# Side-chain changes in a minibinder against a Rieske iron-sulfur subunit

A site that intersperses charged and aliphatic side chains poses a chemical problem: a binder must cover the greasy surface without stripping water from polar groups that it cannot satisfy. Here that site belongs to the ubiquinol-cytochrome c reductase iron-sulfur subunit from Betaproteobacteria, and its partner is a 67-residue minibinder.

Target sequence: MAAVRVKRRGLLLGASAGAAATAIGLTNWWQTGQADGVPRGSPVAVDLQDLPTGKLLTLNWQDKPVWVLRRSPTELAALAGHEALLTDADSQHSVQPPACRNRHRSLKPDIFVAVGLCTHLGCTPQLRGADGFTCPCHASHYDLAGRVFRVGPAPANLVIPAYHFASDNRLMIGTSA

Starting binder sequence: QEYELEGIRYGSFIFFYVARPGKKEPIYMFSREDILSPEELEIEDDEELVERAADNFVERYPEKLQQ

Structure prediction before any mutation:
């Protein structure tokens, strides 16, 4: 489902006033020892041949949950159009391999790989179908590229670990090649 | 004072981005069921659906437009 934008201008003439502001601090819950912060380690192989669209595969890697998700063409098309709502739409202040610094935050558009930990305090966000990921602890919300909306306390996009494809259906998490 | 309201749908959520010169730019997230009536949920055109949700947002939450 593609993002739909509607713009409206208005003039407020009321006497009432209110303001709400949320200041979000950064938390550092991971240490990798690498200059770019991308998690690396002993590789784990994932077979993608039987991974259906919309199923979230969860692995234990480096004592952390790592997700693999196959996204549909509709879900990929929906990654455009809501950039104004995102804290780090271009992933300039988030952690991912350089080749994943793109709108789908992946090496191949349909296969999404991420560390399944909220960038606020490390709770595990839950997949909500095409709606993205919602963290149950403080209601941070991420799109299906793991880009965080400006609606909760999480300061950055979901972390993407180093990974590569050994073949079209064989994914190796932990190393870039 | 002039404001700009942008309604953006992502999945089953509609977000409202409120911008005013020199003010913070808050975002509000609603599920479709929370901001649209059962009849309005049947609107098939996405732009019309988001425009109706924006009308409802302005009517129900005028204070959020003032920040």
């Amino acid at each position: 489902m593609a993002a739909v934008r509607v713009k409206r201008r208005g003039l407020l003439l009321g006497a009432s006033a209110g303001a709400a502001a949320t200041a979000i601090g950064l938390t550092n819950w991971w240490q990798t020892g690498q200059a770019d912060g991308v998690p690396r380690g002993s590789p784990v192989a994932v077979d993608l041949q039987d991974l259906p669209t919309g199923k979230l595969l969860t692995l234990n890697w480096q004592d952390k949950p790592v997700w693999v998700l196959r996204r549909s063409p509709t879900e990929l098309a929906a990654l455009a159009g809501h950039e104004a709502l995102l804290t780090d739409a271009d992933s300039q202040h988030s952690v991912q391999p350089p080749a994943c610094r793109n709108r789908h935050r992946s090496l191949k558009p349909d296969i999404f790989v991420a560390v399944g930990l909220c960038t606020h305090l490390g709770c595990t966000p839950q997949l909500r179908g095409a709606d993205g990921f919602t963290c149950p602890c403080h209601a941070s919300h991420y799109d299906l590229a793991g880009r965080v909306f400006r609606v909760g306390p999480a300061p950055a996009n979901l972390v993407i670990p180093a990974y590569h494809f050994a073949s079209d259906n064989r994914l190796m998490i932990g190393t870039s090649a | 004072q002039e404001y700009e309201l942008e309604g953006i749908r992502y999945g089953s959520f509609i977000f409202f981005y409120v911008a005013r010169p020199g003010k913070k730019e808050p975002i509000y997230m609603f599920s479709r069921e929370d901001i649209l009536s059962p009849e309005e949920l049947e609107i098939e055109d996405d732009e019309e659906l988001v425009e109706r949700a924006a009308d409802n947002f302005v009517e129900r939450y005028p204070e959020k437009l003032q920040q």

All structures are predicted, and the effect of each change is inferred from the computed interface rather than measured. Target residues are marked as such; all others belong to the binder.

Initially, the binder's first strand pairs through backbone hydrogen bonds with the target's Val4 to Leu12. Its second and third strands meet a patch containing target Leu85, His141, Phe149 and Val151.

## Tyr3 to Glu, Glu6 to Arg, Phe15 to Glu and Ala54 to Glu

With these four changes in place, predicted binding falls sharply, and no reliable bound arrangement emerges. Tyr3 originally rests on target Gly10, Leu11 and Leu12, and Phe15 on target Leu85, Phe149 and Val151, all nonpolar surfaces ill suited to a carboxylate. Arg6 also reverses the charge that pairs with target Arg5. Any of these could contribute, and the starting design is retained.

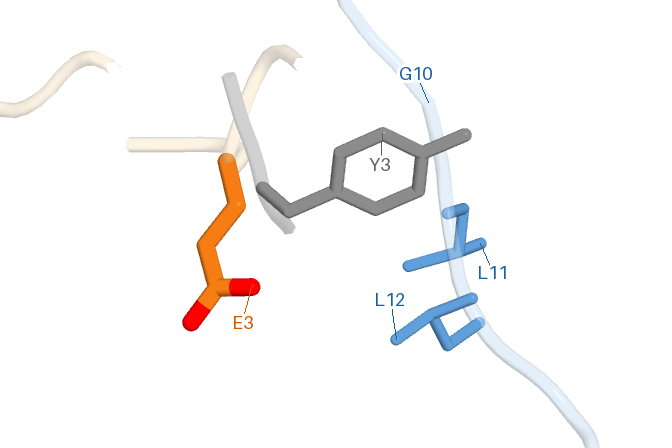
Tyr3 to Glu, overlaid on the earlier pose, with the old side chain gray, the new one orange, and target Gly10, Leu11 and Leu12 blue. Dashes in these pictures mark polar contacts in a single prediction; the text goes by what most predictions agree on, which may be fewer bonds.

## Phe13 to Gln

Should Phe13 become Gln, recognition of the target is expected to deteriorate severely. The second-strand ring lies against target Asp131 and His141, whereas the glutamine variant cannot be placed with confidence. Although both neighbours are polar, a flexible amide apparently cannot replace a broad, flat face.

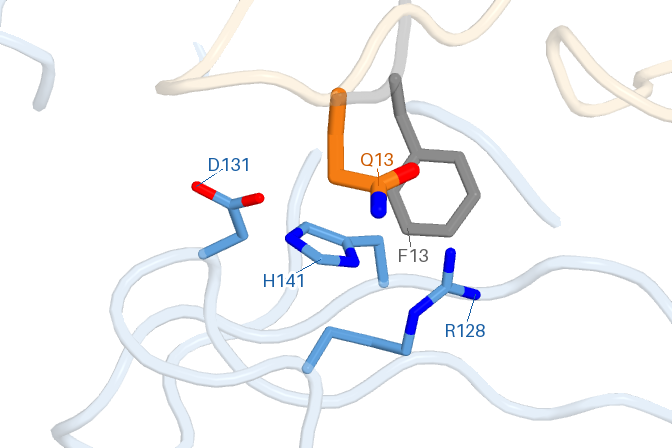
Phe13 to Gln beside target Arg128, Asp131 and His141.

## Ile8 to Trp

Modelled binding to the target, given Ile8 to Trp, stays about level. This first-strand isoleucine touches target Arg5, His82 and Leu85; the indole exchanges target His82 for Ala3 and Ala84. Nearby Tyr10 loses contacts, perhaps offsetting the added surface, and Ile8 is kept.

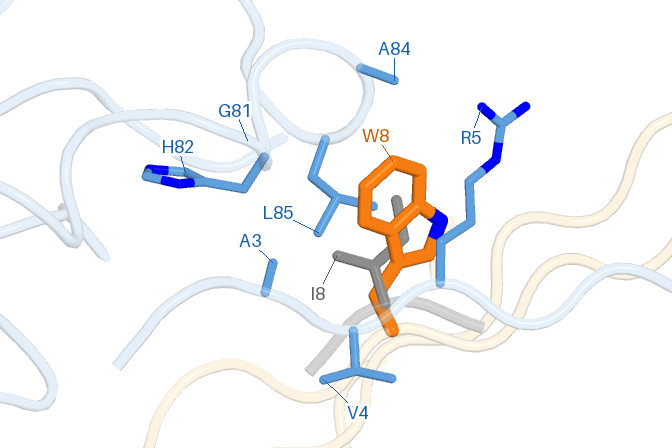
Ile8 to Trp among target Ala3, Arg5, His82, Ala84 and Leu85.

## Tyr17 to Ile

Predicted affinity following Tyr17 to Ile turns out higher. On the second strand, tyrosine only grazes target Ala84, Leu85 and Arg150, while isoleucine settles against the first two. A compact aliphatic group seems to fit this nonpolar spot better, and Glu4 also gains a salt bridge to target Lys7. This becomes the best design so far.

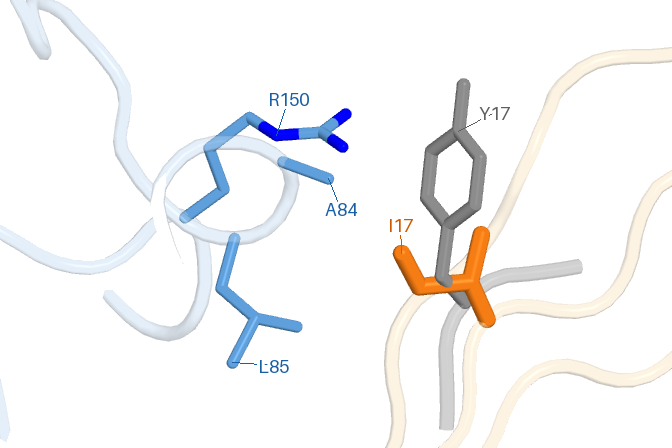
Tyr17 to Ile near target Ala84, Leu85 and Arg150.

## Phe13 to Trp

Incorporating Phe13 to Trp is not expected to alter affinity appreciably. The indole keeps the contact with target Asp131 but gives up target His141. Set against glutamine, this suggests that a large ring matters more than that particular contact. Phe13 stays.

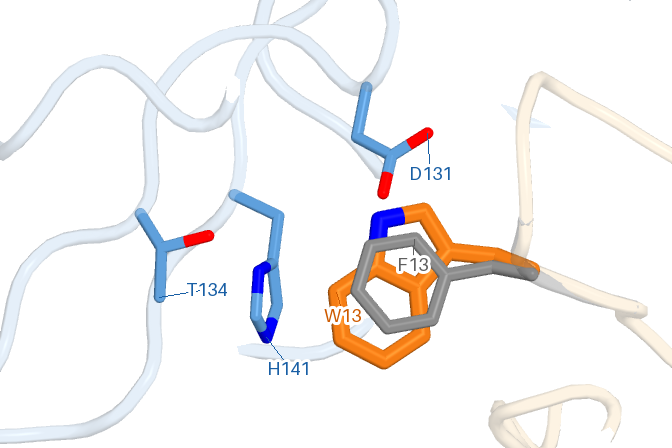
Phe13 to Trp beside target Asp131, Thr134 and His141.

## Glu2 to Asp, Gly7 to Asp, Arg9 to His and Ala54 to Ser

Given these changes, the model expects diminished binding. The binder shifts, position 2 loses its salt bridge to target Arg9, and positions 7 and 9 lose their backbone hydrogen bonds to target Val6 and Val4. Disrupted strand pairing is a likely cause, consistent with aspartate's low strand propensity, although no single change is isolated.

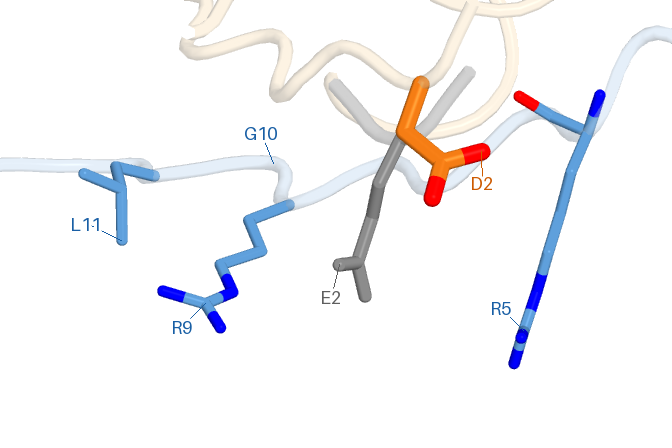
Glu2 to Asp with target Arg5, Arg9, Gly10 and Leu11.

## Glu6 to Ile

With Glu6 to Ile in place, computed binding falls. Glutamate forms a salt bridge with target Arg5 and leans on target Lys7; isoleucine merely touches the arginine, and the binder repositions. Contacts gained elsewhere do not compensate, suggesting that this basic stretch favors an acidic partner.

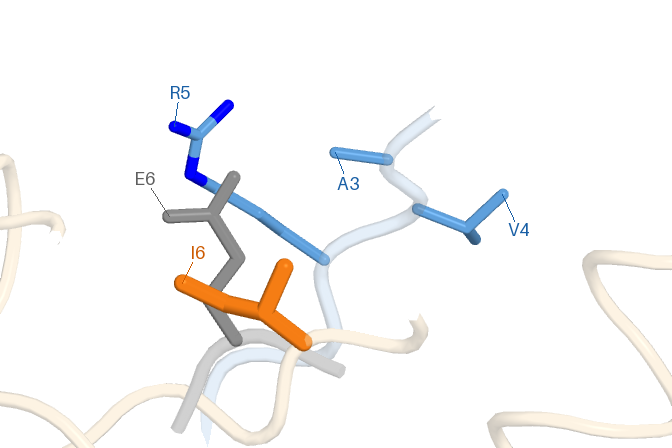
Glu6 to Ile near target Ala3, Val4 and Arg5, with the old binder overlaid on the new pose.

## Ile8 to Tyr

Should Ile8 become Tyr, predicted recognition continues essentially unaltered. The ring holds on to target Arg5 and Leu85 while releasing target His82. As with tryptophan, extra bulk seems tolerated but unrewarded, so isoleucine remains.

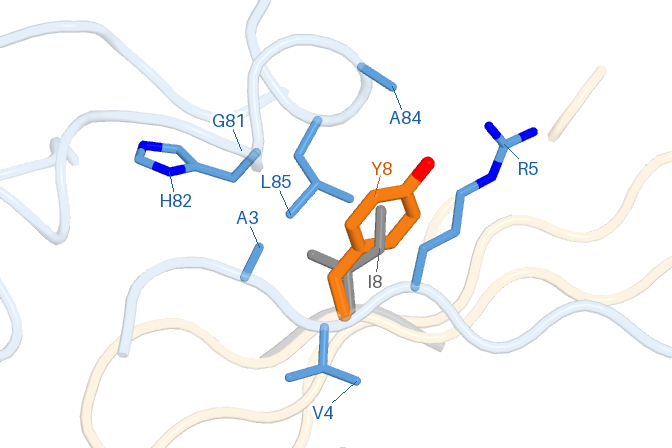
Ile8 to Tyr among target Arg5, His82 and Leu85.

## Ile8 to Gln

Binding to the target, given Ile8 to Gln, is predicted to drop. Glutamine only brushes target Ala3 and Leu85, the binder moves, and Glu2 loses its salt bridge to target Arg9. Position 8 appears to need a substantial hydrophobic surface, whether aliphatic or aromatic.

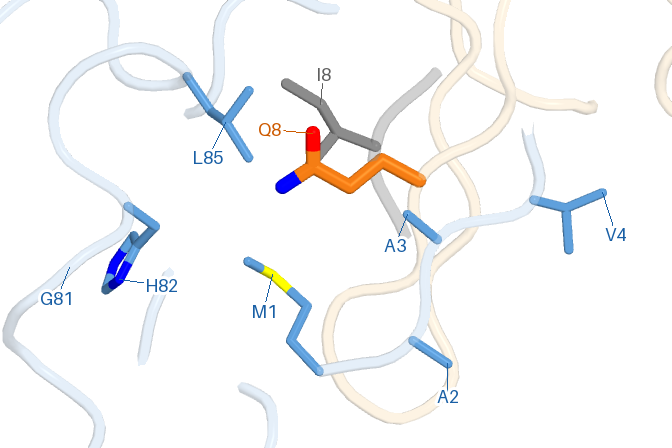
Ile8 to Gln near target Ala3, His82 and Leu85.

## Glu25 to Pro

Computed affinity following Glu25 to Pro turns out higher. The loop glutamate has only marginal contact with target Arg150 at this stage, whereas proline's backbone accepts a hydrogen bond from it. Proline may hold the loop in a suitable shape. The change is carried forward, even though Lys24 now approaches the same arginine and Glu4 loses its salt bridge.

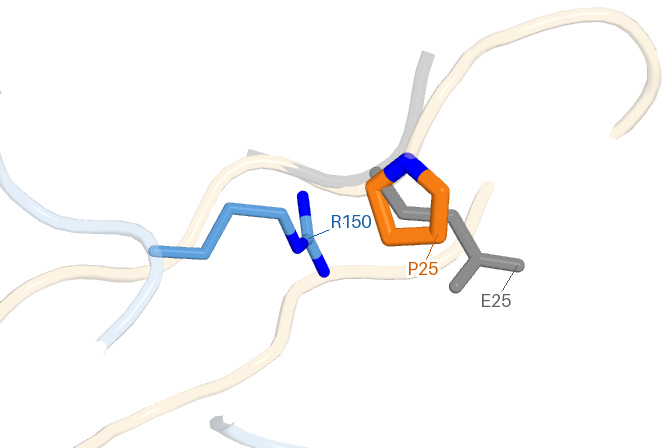
Glu25 to Pro beside target Arg150.

## Glu6 to Tyr, Gly11 to Arg, Phe15 to Asn and Glu47 to Ala

Incorporating these changes is expected to reduce affinity greatly, and no dependable complex is modelled. They remove the acid paired with target Arg5, the ring covering target Leu85, Phe149 and Val151, and the glutamate resting on target Val4. As in the first step, positions 6 and 15 are plausible causes but cannot be separated from the rest.

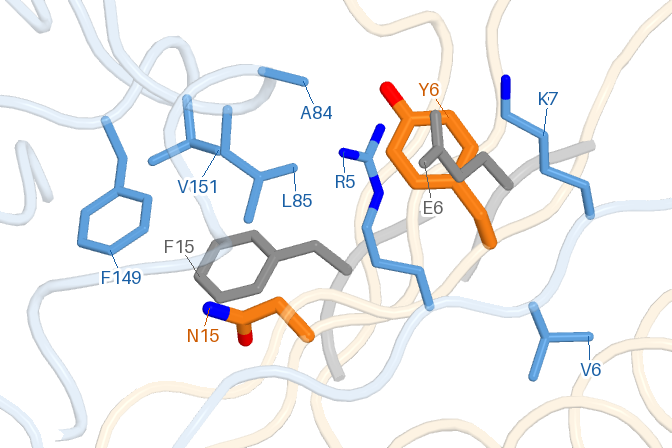
Phe15 to Asn and Glu6 to Tyr, overlaid on the earlier pose, with target Arg5, Lys7, Leu85, Phe149 and Val151.

## Gly11 to Phe

Given Gly11 to Phe, the model expects much weaker binding. The loop glycine scarcely reaches target Asp131, while phenylalanine lies against target Ala78, Ala130 and Asp131. However, the binder shifts, Ile8 leaves target His82, and Tyr10 leaves target Ala78 and Asp143. In this background, the ring may gain its contacts at its neighbours' expense.

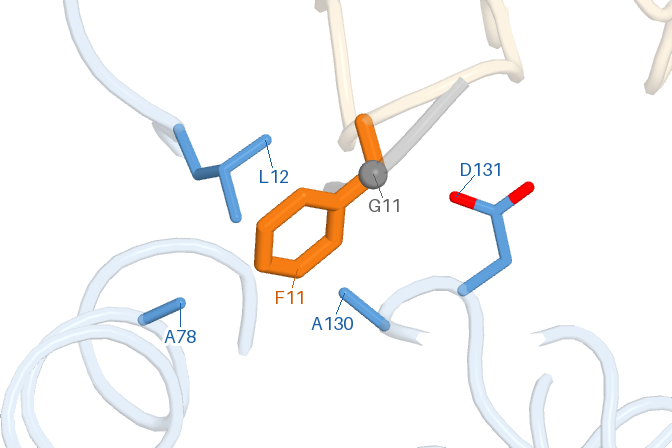
Gly11 to Phe with target Ala78, Ala130 and Asp131.

## Gly11 to Phe, Ala19 to Arg, Arg52 to Ile and Ala54 to Ile

With these four changes in place, predicted binding rises, and all are carried forward. Phe11 makes the same contacts as in the previous step, so its companions collectively account for the reversal.

On the second helix, Ala54 hardly meets target Arg8, whereas Ile54 presses against target Val6 and Arg8, possibly bracing the paired strands. Position 52 makes no lasting target contact before or after, and Arg19 brings a positive charge near target Arg5 and Lys7, which is ordinarily unfavorable. Ile54 thus offers the readiest explanation, but it is not tested alone.

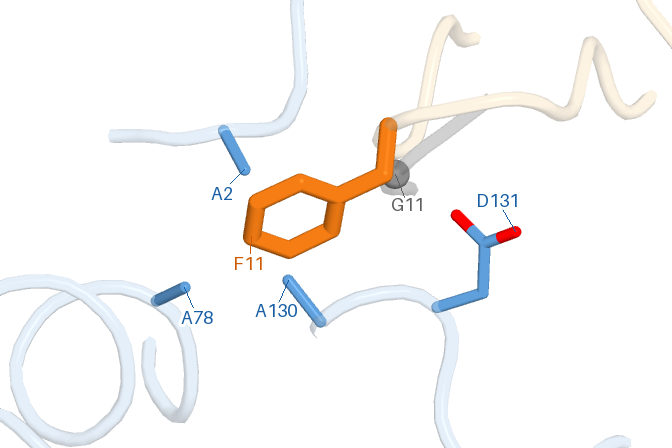
Gly11 to Phe with target Ala2, Ala78, Ala130 and Asp131.

## Phe11 to Gly, Pro25 to Glu, Pro26 to Lys and Ser37 to Thr

Should these changes be made, recognition is predicted to deteriorate. Gly11 surrenders the ring's packing on target Ala78, Ala130 and Asp131, and Glu25 trades a backbone hydrogen bond with target Arg150 for a salt bridge. Neither Lys26 nor Thr37 engages the target steadily. The lost packing, or a looser loop without its prolines, may outweigh the new charge pair.

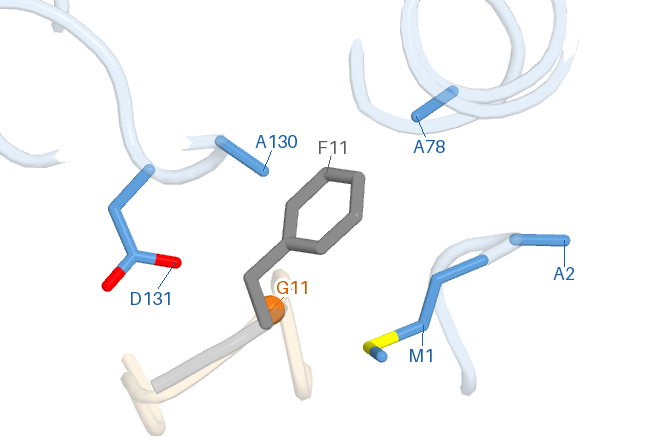
Phe11 to Gly near target Ala78, Ala130 and Asp131.

## Phe13 to Tyr

Modelled binding, given Phe13 to Tyr, drops steeply. Tyrosine still meets target Asp131 and His141, and although Ile27 loses target Val151, the contacts do not explain so large an effect. The hydroxyl may be costly to bury, since the tolerance of tryptophan argues against size alone.

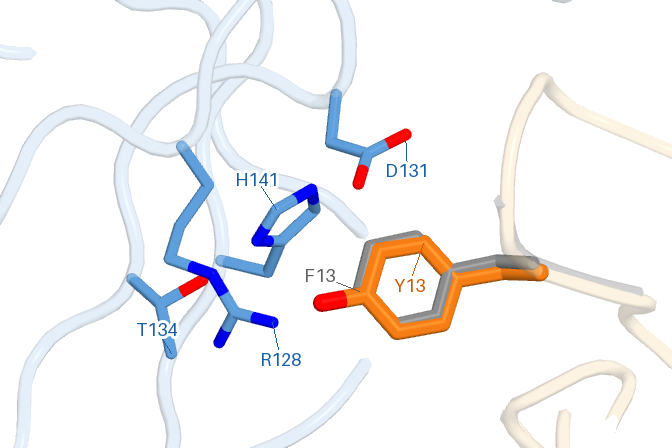
Phe13 to Tyr among target Arg128, Asp131, Thr134 and His141.

## Phe11 to Gly, Phe15 to Tyr, Pro25 to Glu and Gln66 to Glu

Predicted affinity following these changes turns out lower. Tyr15 retains the ring's contacts and adds a hydrogen bond to target His141, while position 66 stays peripheral. However, the Phe11 packing disappears, position 25 releases target Arg150, Arg9 unpairs from target Val4, and Ile17 leaves target Leu85. Gly11 and Glu25 recur from another weaker combination, so the loss cannot be assigned to Tyr15.

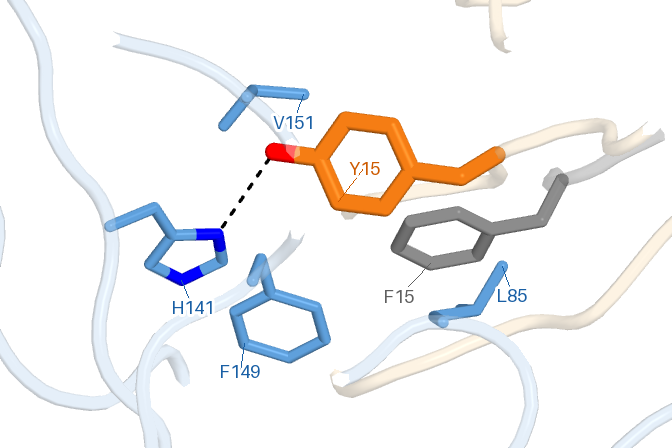
Phe15 to Tyr with target Leu85, His141, Phe149 and Val151.

## The resulting design

The best design overall combines Gly11 to Phe, Tyr17 to Ile, Ala19 to Arg, Glu25 to Pro, Arg52 to Ile and Ala54 to Ile. Its predicted binding far exceeds that of the start, and its interface is modelled confidently.

Final binder sequence: QEYELEGIRYFSFIFFIVRRPGKKPPIYMFSREDILSPEELEIEDDEELVEIAIDNFVERYPEKLQQ

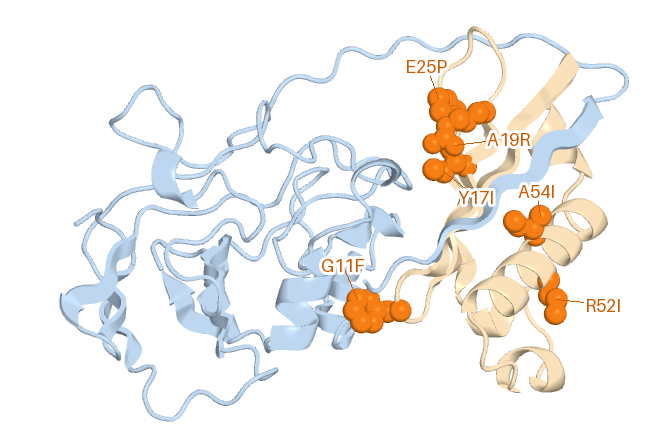
The whole final complex, with the target pale blue, the binder pale orange and side chains that differ from the start as orange spheres.

## What this target wants from a binder

The predictions favor a first strand whose backbone pairs with target Val4 to Leu12, carrying an acid at position 6 for target Arg5 and a hydrophobic side chain at position 8 for target Leu85. On the second strand they favor Phe or Trp at 13 and a compact aliphatic group at 17, with Phe15 covering the nonpolar patch. Proline at 25 suits the loop beside target Arg150. Phe11 is favored only in company with Arg19, Ile52 and Ile54, of which the last packs against the target strand.

The predictions disfavor Gln or Tyr at 13, Gln at 8, Ile at 6 and Phe11 introduced alone. Less directly, the combined changes warn against disturbing the strand pairing or replacing the ring at 15 with a small polar or charged side chain.